Editing a minibinder against a Variovorax GAF domain-containing protein

The target is a GAF domain-containing protein from Variovorax: MPAFDHVEWSERIAAVTAEAYGADGISYIERSIGGLLRIVREQIDLEVVFVGEFVEGRRVFRHVVAKDDDAIIEVGQSHELDKTVCQRIVDGRMPNVMESVARVRTQYGLPPVCEVLGAHIGVPVRFADGGLYGVLCGFSLEPRDHLCDRDVRRMEMAANAAARLIAQARGLDVDVPAEALN

The starting minibinder is: MLSKEEKLLFAANFHDQLKLAFGFEEDDEEAEELHEELVEKVVSTDDPEERAKILLEFFRKYEEVAERRRR

Structure prediction before any mutation:
């Protein structure tokens, strides 16, 4: 990070502090995932970054961050998993990085709606035990040629951190309050 | 006001965000040492203003390590 980012990072420290002091553990975890996504979106310089859960044959958008609040996609929207770029990345049919999905859509058997997709980068989101949660992806509507292996590594770091937070949120749901035992 | 578990999650999230922002590798030894020190400081205080000072101090420590790695 260049010296210019000190001012921006003072604001991020304040935001991280507020996120950590949230009233609700799940709310804090969701805000923290959002923070990770904002950082990685800025670093890879794409318009949208999202986390999608693979549930019952569908990819469901669970966390979305967009440049200028124009995400094109919404939390809760879902698509058939076998019709997604996301599945093809996870199963190794497509590479992690594509300059333009539209240009290769037919080659990979993607539906016509994928013609709107330009650049795309994706990595799996896996729990520590290797279980697959879903994907962390970024995309734009225009082709881009700046994405590289370093960007994939950044996405992988964010995916691991997101998986840790998601796993903790699931663990928080089973506890019996200590005061109830007294 | 934060439980110990909340403090640990807070420190881990701060650490993960700084590693990502400064471009550290996933298991960088110096960054992991900073995480351990951060945890000790965060767990030992309940004062929000003291916690903010700790975070600013550690932001600068992560930054210093990152600057050395870029040279």
């Amino acid at each position: 990070m260049p010296a210019f980012d000190h001012v921006e990072w003072s604001e991020r420290i304040a935001a991280v502090t507020a996120e950590a002091y949230g009233a609700d553990g799940i709310s804090y975890i969701e805000r923290s995932i959002g923070g990770l996504l904002r950082i990685v979106r800025e670093q890879i310089d794409l318009e949208v970054v999202f986390v999608g859960e693979f549930v019952e044959g569908r990819r469901v958008f669970r966390h979305v961050v967009a440049k200028d609040d124009d995400a094109i996609i919404e939390v809760g929207q879902s698509h058939e998993l076998d019709k997604t770029v996301c599945q093809r990345i996870v199963d190794g049919r497509m590479p992690n990085v594509m300059e333009s999905v539209a240009r290769v859509r037919t080659q990979y058997g993607l539906p016509p709606v994928c013609e709107v997709l330009g650049a795309h980068i994706g990595v799996p989101v896996r729990f520590a035990d290797g279980g697959l949660y879903g994907v962390l992806c970024g995309f734009s509507l225009e082709p881009r040629d700046h994405l590289c292996d370093r960007d994939v590594r950044r996405m992988e770091m964010a995916a691991n951190a997101a998986a840790r937070l998601i796993a903790q949120a699931r663990g928080l749901d089973v506890d019996v309050p200590a005061e109830a035992l007294n | 006001m934060l439980s110990k578990e909340e403090k640990l999650l807070f420190a881990a999230n701060f650490h993960d965000q700084l590693k990502l922002a400064f471009g550290f590798e996933e298991d960088d030894e110096e960054a992991e040492e900073l995480h351990e020190e951060l945890v000790e400081k965060v767990v030992s205080t309940d004062d929000p203003e003291e916690r903010a000072k700790i975070l600013l101090e550690f932001f600068r420590k992560y930054e210093e390590v990152a600057e050395r790695r870029r040279r």

Nothing here was tested at the bench, so all structures and effects on binding are computed predictions.

What does F10M, an edit in the binder's first helix, do to the starting design?

Result: It is predicted to weaken binding greatly. The binder's F10 rests against target T17 and A20, and with methionine there the model finds no reliable pose. Both side chains are hydrophobic, so the patch may need the flat, rigid face of a ring. The starting design is the running best.

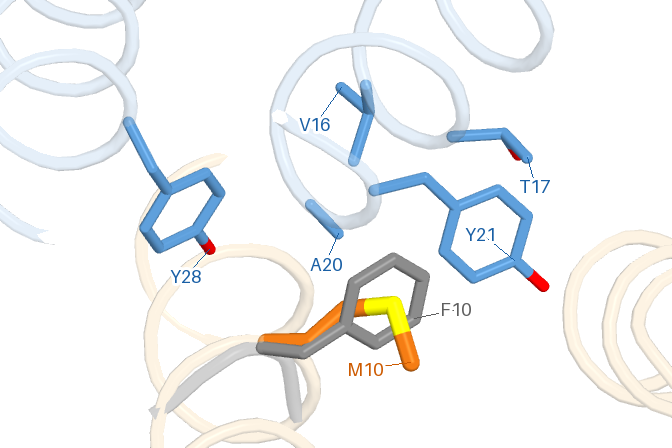
F10M near target T17, A20 and Y28, with the old side chain in gray, the new one in orange and target residues in blue. Throughout, dashed lines are the polar contacts of just the one model drawn; the text counts only contacts that most of the models share.

How does a mutant with L18V in the first helix and R51Q and L55E in the third compare?

Result: The combination is computed to be highly unfavorable and is dropped. Binder L18, R51 and L55 lie against target W9, Y21 and T17, respectively, but the mutant cannot be placed with confidence. Shortening one leucine or replacing the other with a charge could spoil nonpolar packing, though the three effects cannot be separated.

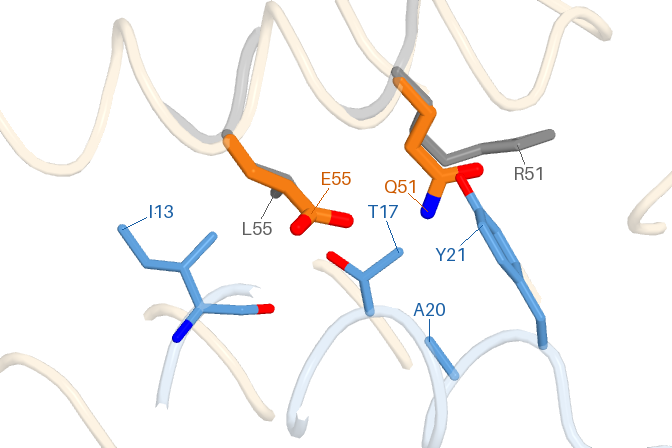
L55E and R51Q near target I13, T17, A20 and Y21.

What happens with Q17A, in the first helix?

Result: This edit is predicted to be very damaging and is not kept. The binder's Q17 reaches target L36 and I39, whereas the alanine mutant has no dependable pose. A lone methyl group is probably too short to reach those hydrophobic side chains.

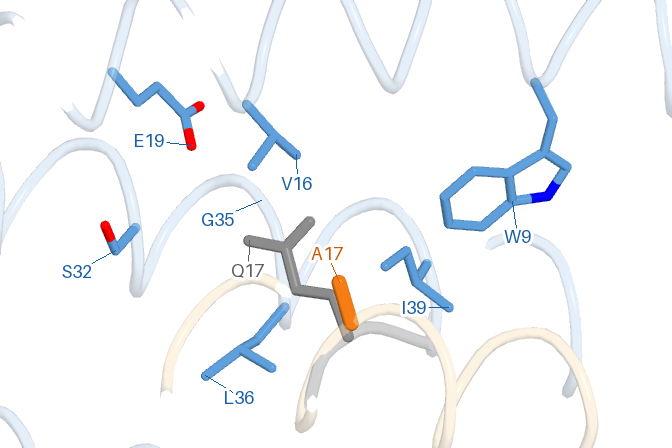
Q17A near target W9, L36 and I39.

How do F22L in the first helix and E63Y and R70H in the third fare together?

Result: They are predicted to weaken binding sharply, and the running best stands. Binder F22 and R70 touch target M1, while E63 hydrogen-bonds to target H6. The mutant's placement is uncertain. Losing the carboxylate beside that histidine might matter, but so might either of the other edits.

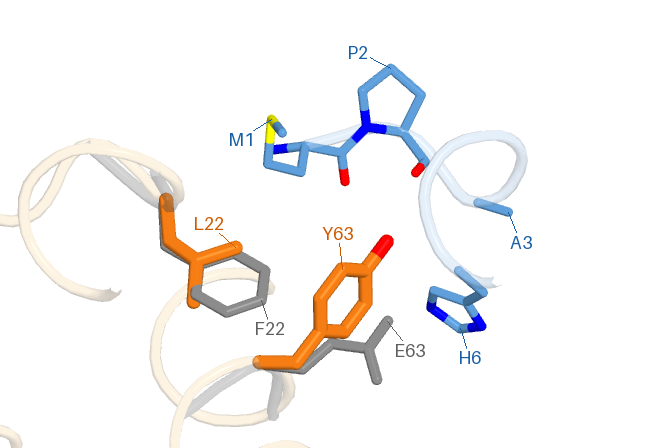
E63Y and F22L near target M1, P2, A3 and H6.

What is the effect of L9Q, in the first helix?

Result: It is computed to be strongly unfavorable and is set aside. Binder L9 nestles against target L165 and Q168, and no convincing complex emerges with glutamine. The two side chains are similar in size, which suggests that the site prefers a hydrocarbon to a polar amide.

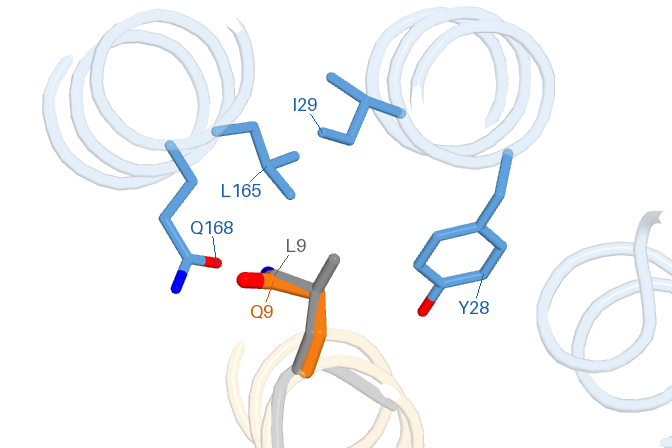
L9Q near target Y28, L165 and Q168.

What follows from F14L, also in the first helix?

Result: A large loss of binding is predicted, so the edit is discarded. The binder's F14 leans on target I13, and the leucine mutant has no trustworthy pose. Leucine could also make a hydrophobic contact, so the contacts leave the size of this loss unexplained.

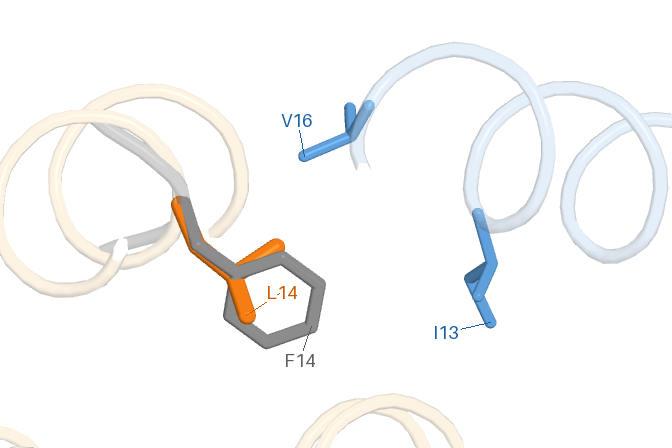
F14L near target I13 and V16.

How does the design respond to F24G, in the loop after the first helix?

Result: The edit is predicted to be severely damaging, and the starting design remains the running best. Binder F24 only grazes target M157, yet the mutant cannot be docked reliably. So faint a contact hardly explains this. Glycine may instead loosen the loop or remove support within the binder.

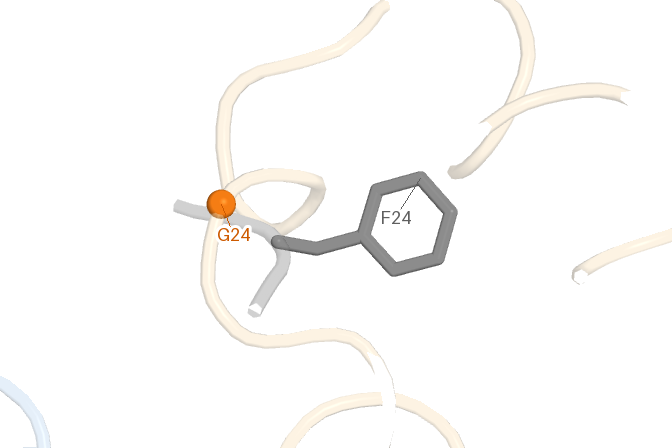
F24G, with no target residue close enough to be drawn.

What does L56E, in the third helix, do?

Result: It is predicted to strengthen binding greatly, and this mutant becomes the running best. Binder L56 has no steady contact with the target, and E56 just brushes target S10. Elsewhere, binder L20 gains target L36, while binder L9, Q17 and A21 lose target L165, I39 and W9, respectively. These changes do not clearly account for the gain, although a polar residue may suit a partly exposed position better than leucine.

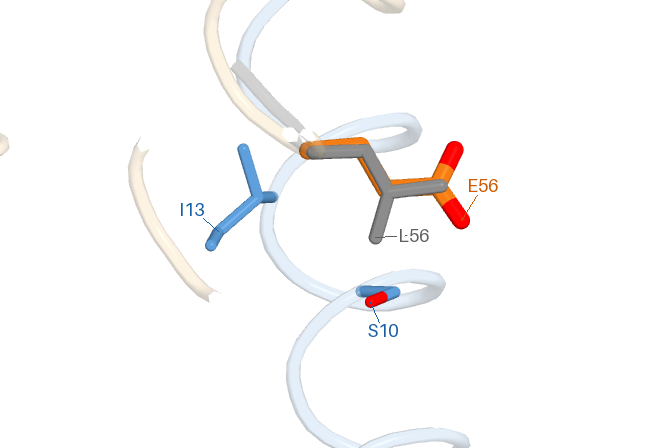
L56E near target S10 and I13.

With E56 in place, what comes of L20A in the first helix?

Result: The edit is computed to be very unfavorable and is left behind. Binder L20 fits among target L36, I39, R154 and A158, and its backbone hydrogen-bonds to target Q43. The alanine mutant has no reliable pose. Alanine offers the same backbone groups, so the likely cause is a pocket left unfilled by the shorter side chain.

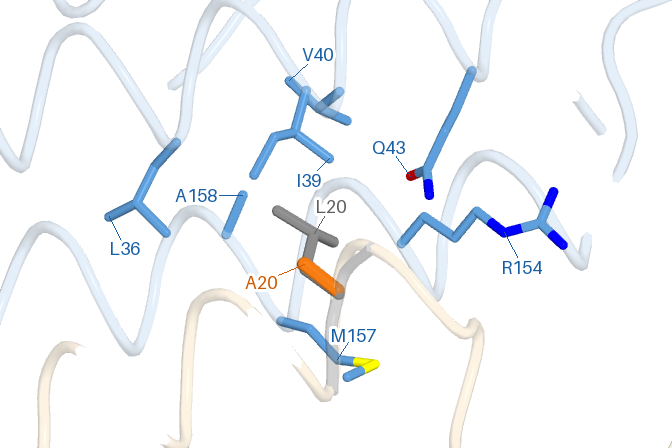
L20A near target L36, I39, Q43, R154 and A158.

How does E5K, a charge reversal early in the first helix, turn out?

Result: It is predicted to weaken binding, so the running best is unchanged. Binder E5 has no lasting target contact, while K5 forms a salt bridge with target D173. The pose also shifts: binder L9 picks up target V174 and V176, and binder N13 loses its hydrogen bond to target S32. An attractive charge pair need not improve the interface as a whole.

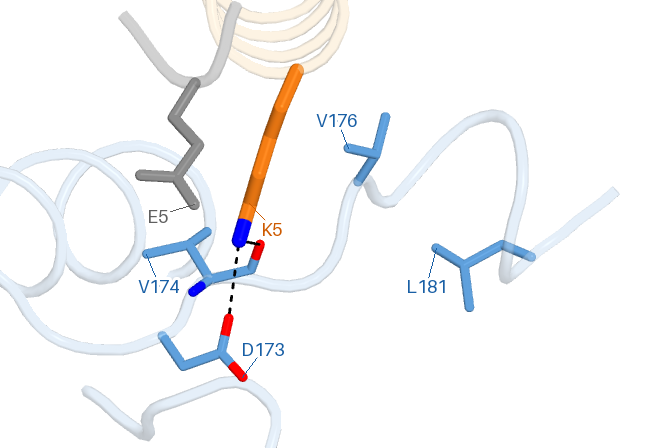
E5K near target D173, V174 and V176.

What happens when L9A and L18Y in the first helix join F59M in the third?

Result: The trio is predicted to be highly damaging and is not retained. In the running best, binder L9 touches target Q168, F59 touches target H6, and L18 has no steady partner. The mutant yields no credible pose. Two contacting side chains shrink while a third residue grows, and any of these changes could be responsible.

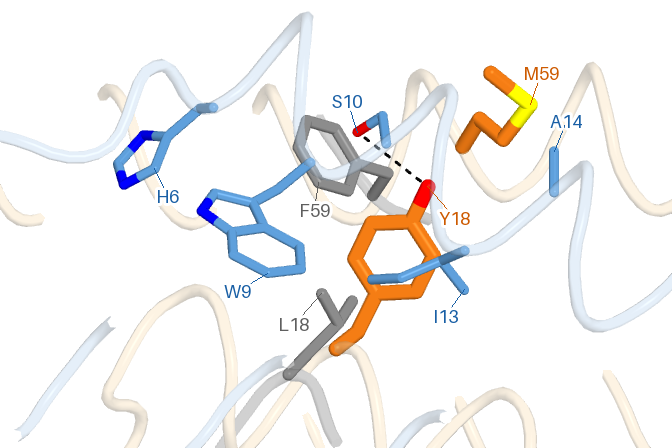
F59M and L18Y near target H6, W9, S10 and I13.

How does L20V fare alongside the third-helix edits R60H and E63I?

Result: This mutant is computed to be far less favorable than the running best and is dropped. Binder R60 and E63 only skim target H6, whereas L20 fills the pocket by target L36 and I39. The mutant's pose is unresolved. Valine is shorter than leucine and less suited to a helix, making it a plausible but unproven cause.

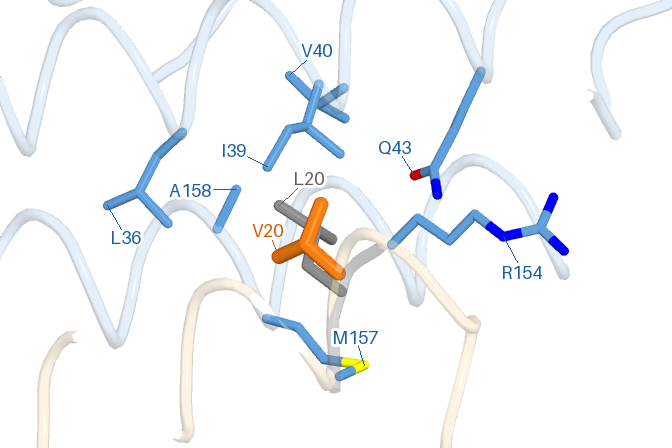
L20V near target L36, I39, R154 and A158.

What about L2Y and K4Y, near the binder's N-terminus, together with L20Q?

Result: Binding is predicted to weaken greatly, and none of the edits is kept. Binder L2 sits against target Y21, K4 makes glancing contact with target L181, and L20 occupies its pocket. The model cannot confidently position the mutant. A polar amide may be ill suited to that largely nonpolar pocket, but the tyrosines could contribute too.

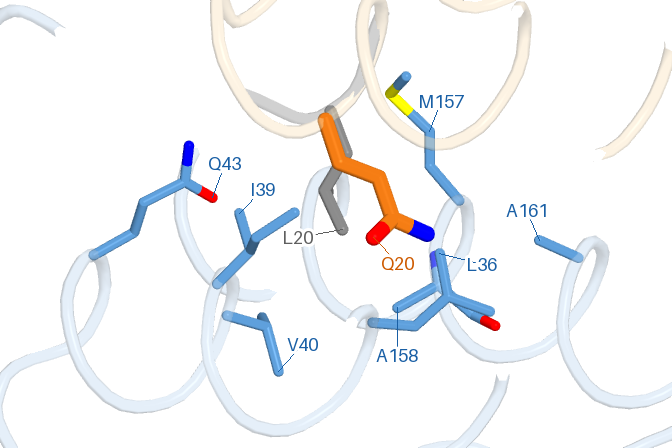
L20Q near target L36, I39, Q43 and A158.

How does L20F combine with L55I and F59L in the third helix?

Result: The set is predicted to be very damaging, leaving the running best as it is. Besides L20's pocket contacts, binder L55 covers target I13 and T17, and F59 meets target H6. No dependable pose is found for the mutant. All three positions stay hydrophobic, which suggests that shape matters, without showing which edit fits poorly.

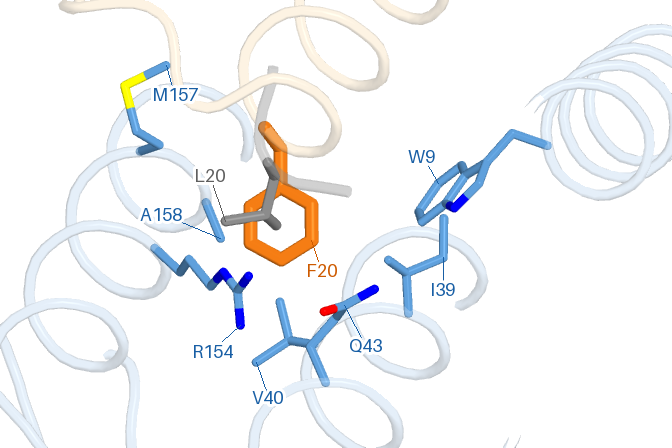
L20F near target W9, I39, R154 and A158.

What does E5K do when accompanied by Q17M and the third-helix edit R51M?

Result: Together they are predicted to strengthen binding greatly, and all three enter the running best. Binder Q17 touches target W9 and L36, and M17 extends this to target S32, G35 and I39. Binder M51 keeps R51's contact with target T17 and adds target Y21, while K5 again pairs with target D173. Binder L9 gains target R164 and V174, and the backbone of binder A12 hydrogen-bonds to that arginine, though binder N13 loses its bond to target S32.

Because E5K alone is computed to be unfavorable, the methionines probably matter, their flexible nonpolar chains following the target's surface. Neither is tried alone, so their shares are unknown.

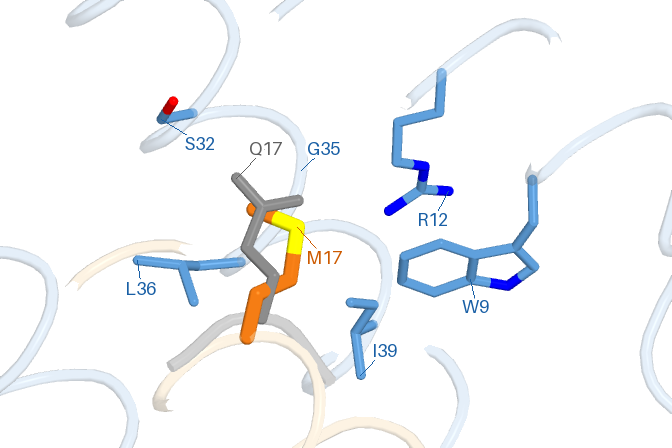
Q17M near target W9, S32, G35, L36 and I39.

What is the combined effect of F14E, F22I and E56A?

Result: They are predicted to be tolerated, with about the same binding, and are not carried forward. Binder position 14 trades packing against target I13 for a salt bridge with target R12, and position 22 moves from target F4 to M1. Binder E56, which by now hydrogen-bonds to target S10 and rests on I13, becomes an alanine that scarcely reaches I13. Other contacts come and go, so gains may offset losses. Despite the F14L outcome, position 14 does not appear to need a ring in every setting.

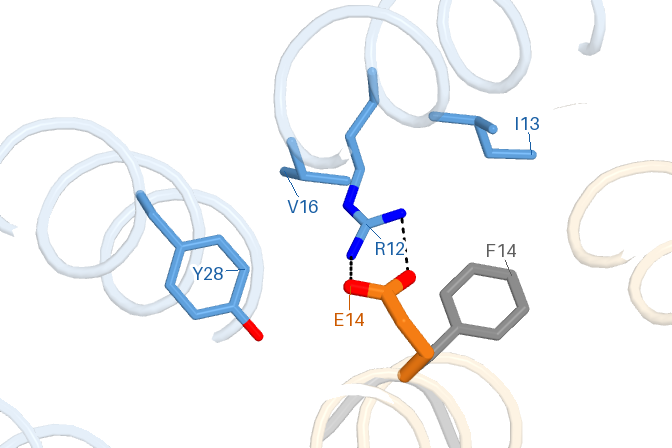
F14E near target R12, I13 and V16.

How does F10W, in the first helix, compare with the running best?

Result: It is computed to be unfavorable and is not adopted. Binder F10 contacts target T17, A20 and Y28. W10 keeps these and adds target V16, but binder M17 loses target G35. The larger ring may nudge the helix out of its best fit. Taken with F10M, this suggests that both a ring and the size of phenylalanine suit the site.

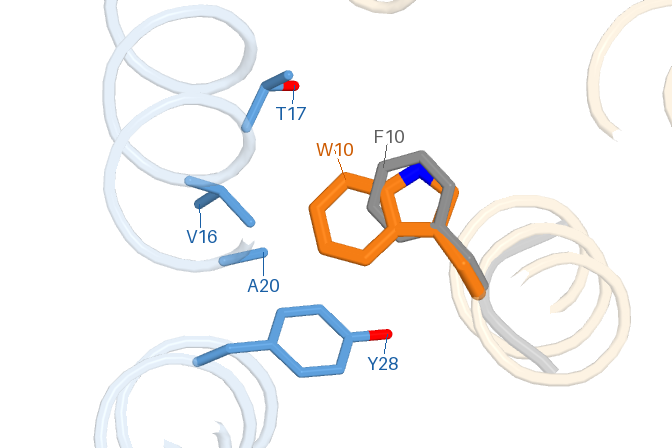
F10W near target V16, T17, A20 and Y28.

What comes of L2M, in the binder's N-terminal loop?

Result: The edit is predicted to be advantageous and joins the running best. Binder L2 touches target Y21, and M2 reaches target A20 as well, plausibly because it is longer and more flexible. Binder F10 also gains target V16. The improvement comes even though binder A21 and F22 lose target F4, and binder R60 loses a hydrogen bond to target H6.

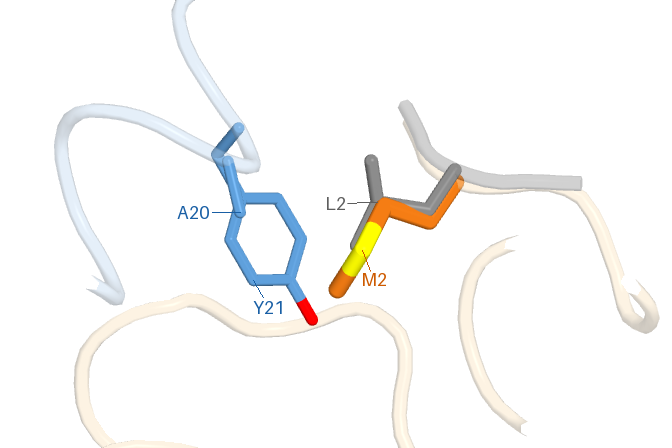
L2M near target A20 and Y21.

The best design overall carries L2M, E5K, Q17M, R51M and L56E. It has a confidently modelled interface and is predicted to bind far more strongly than the starting design: MMSKKEKLLFAANFHDMLKLAFGFEEDDEEAEELHEELVEKVVSTDDPEEMAKILEEFFRKYEEVAERRRR

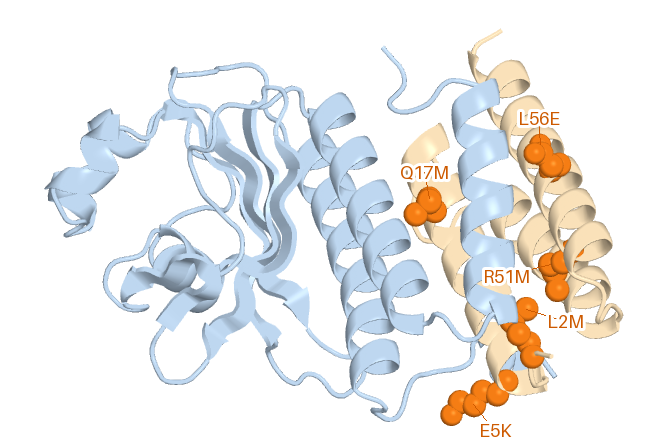
The whole final complex, with the target in pale blue, the binder in pale orange and side chains that differ from the start as orange spheres.

The predictions favor a binder whose first helix presents well-fitted hydrophobic side chains. They favor leucine at position 20 for the pocket of target L36, I39, R154 and A158, and phenylalanine at 10 for target V16, T17, A20 and Y28. Position 17 suits a long side chain, methionine in the best design, between target W9 and I39. Position 9 suits leucine, beside target Q168, V174 and V176. Methionines at 2 and 51 flank target Y21, while binder L55 and F59 cover target I13, H6 and W9.

Polar contacts complete the modelled interface. Binder N13 hydrogen-bonds to target Y28, R164 and Q168, and binder D16 and E25 form salt bridges with target R164 and R153, though none of these three binder positions is edited here. Binder E56 and E63 hydrogen-bond to target S10 and H6, and glutamate is favored over leucine at 56.

The predictions argue against alanine at 17 or 20, glutamine at 9, methionine or tryptophan at 10, leucine at 14 and glycine at 24. They also caution against counting on a single new salt bridge: lysine at 5 is favored only alongside other edits, and in the final model it rests against target V176 with no steady pairing to D173.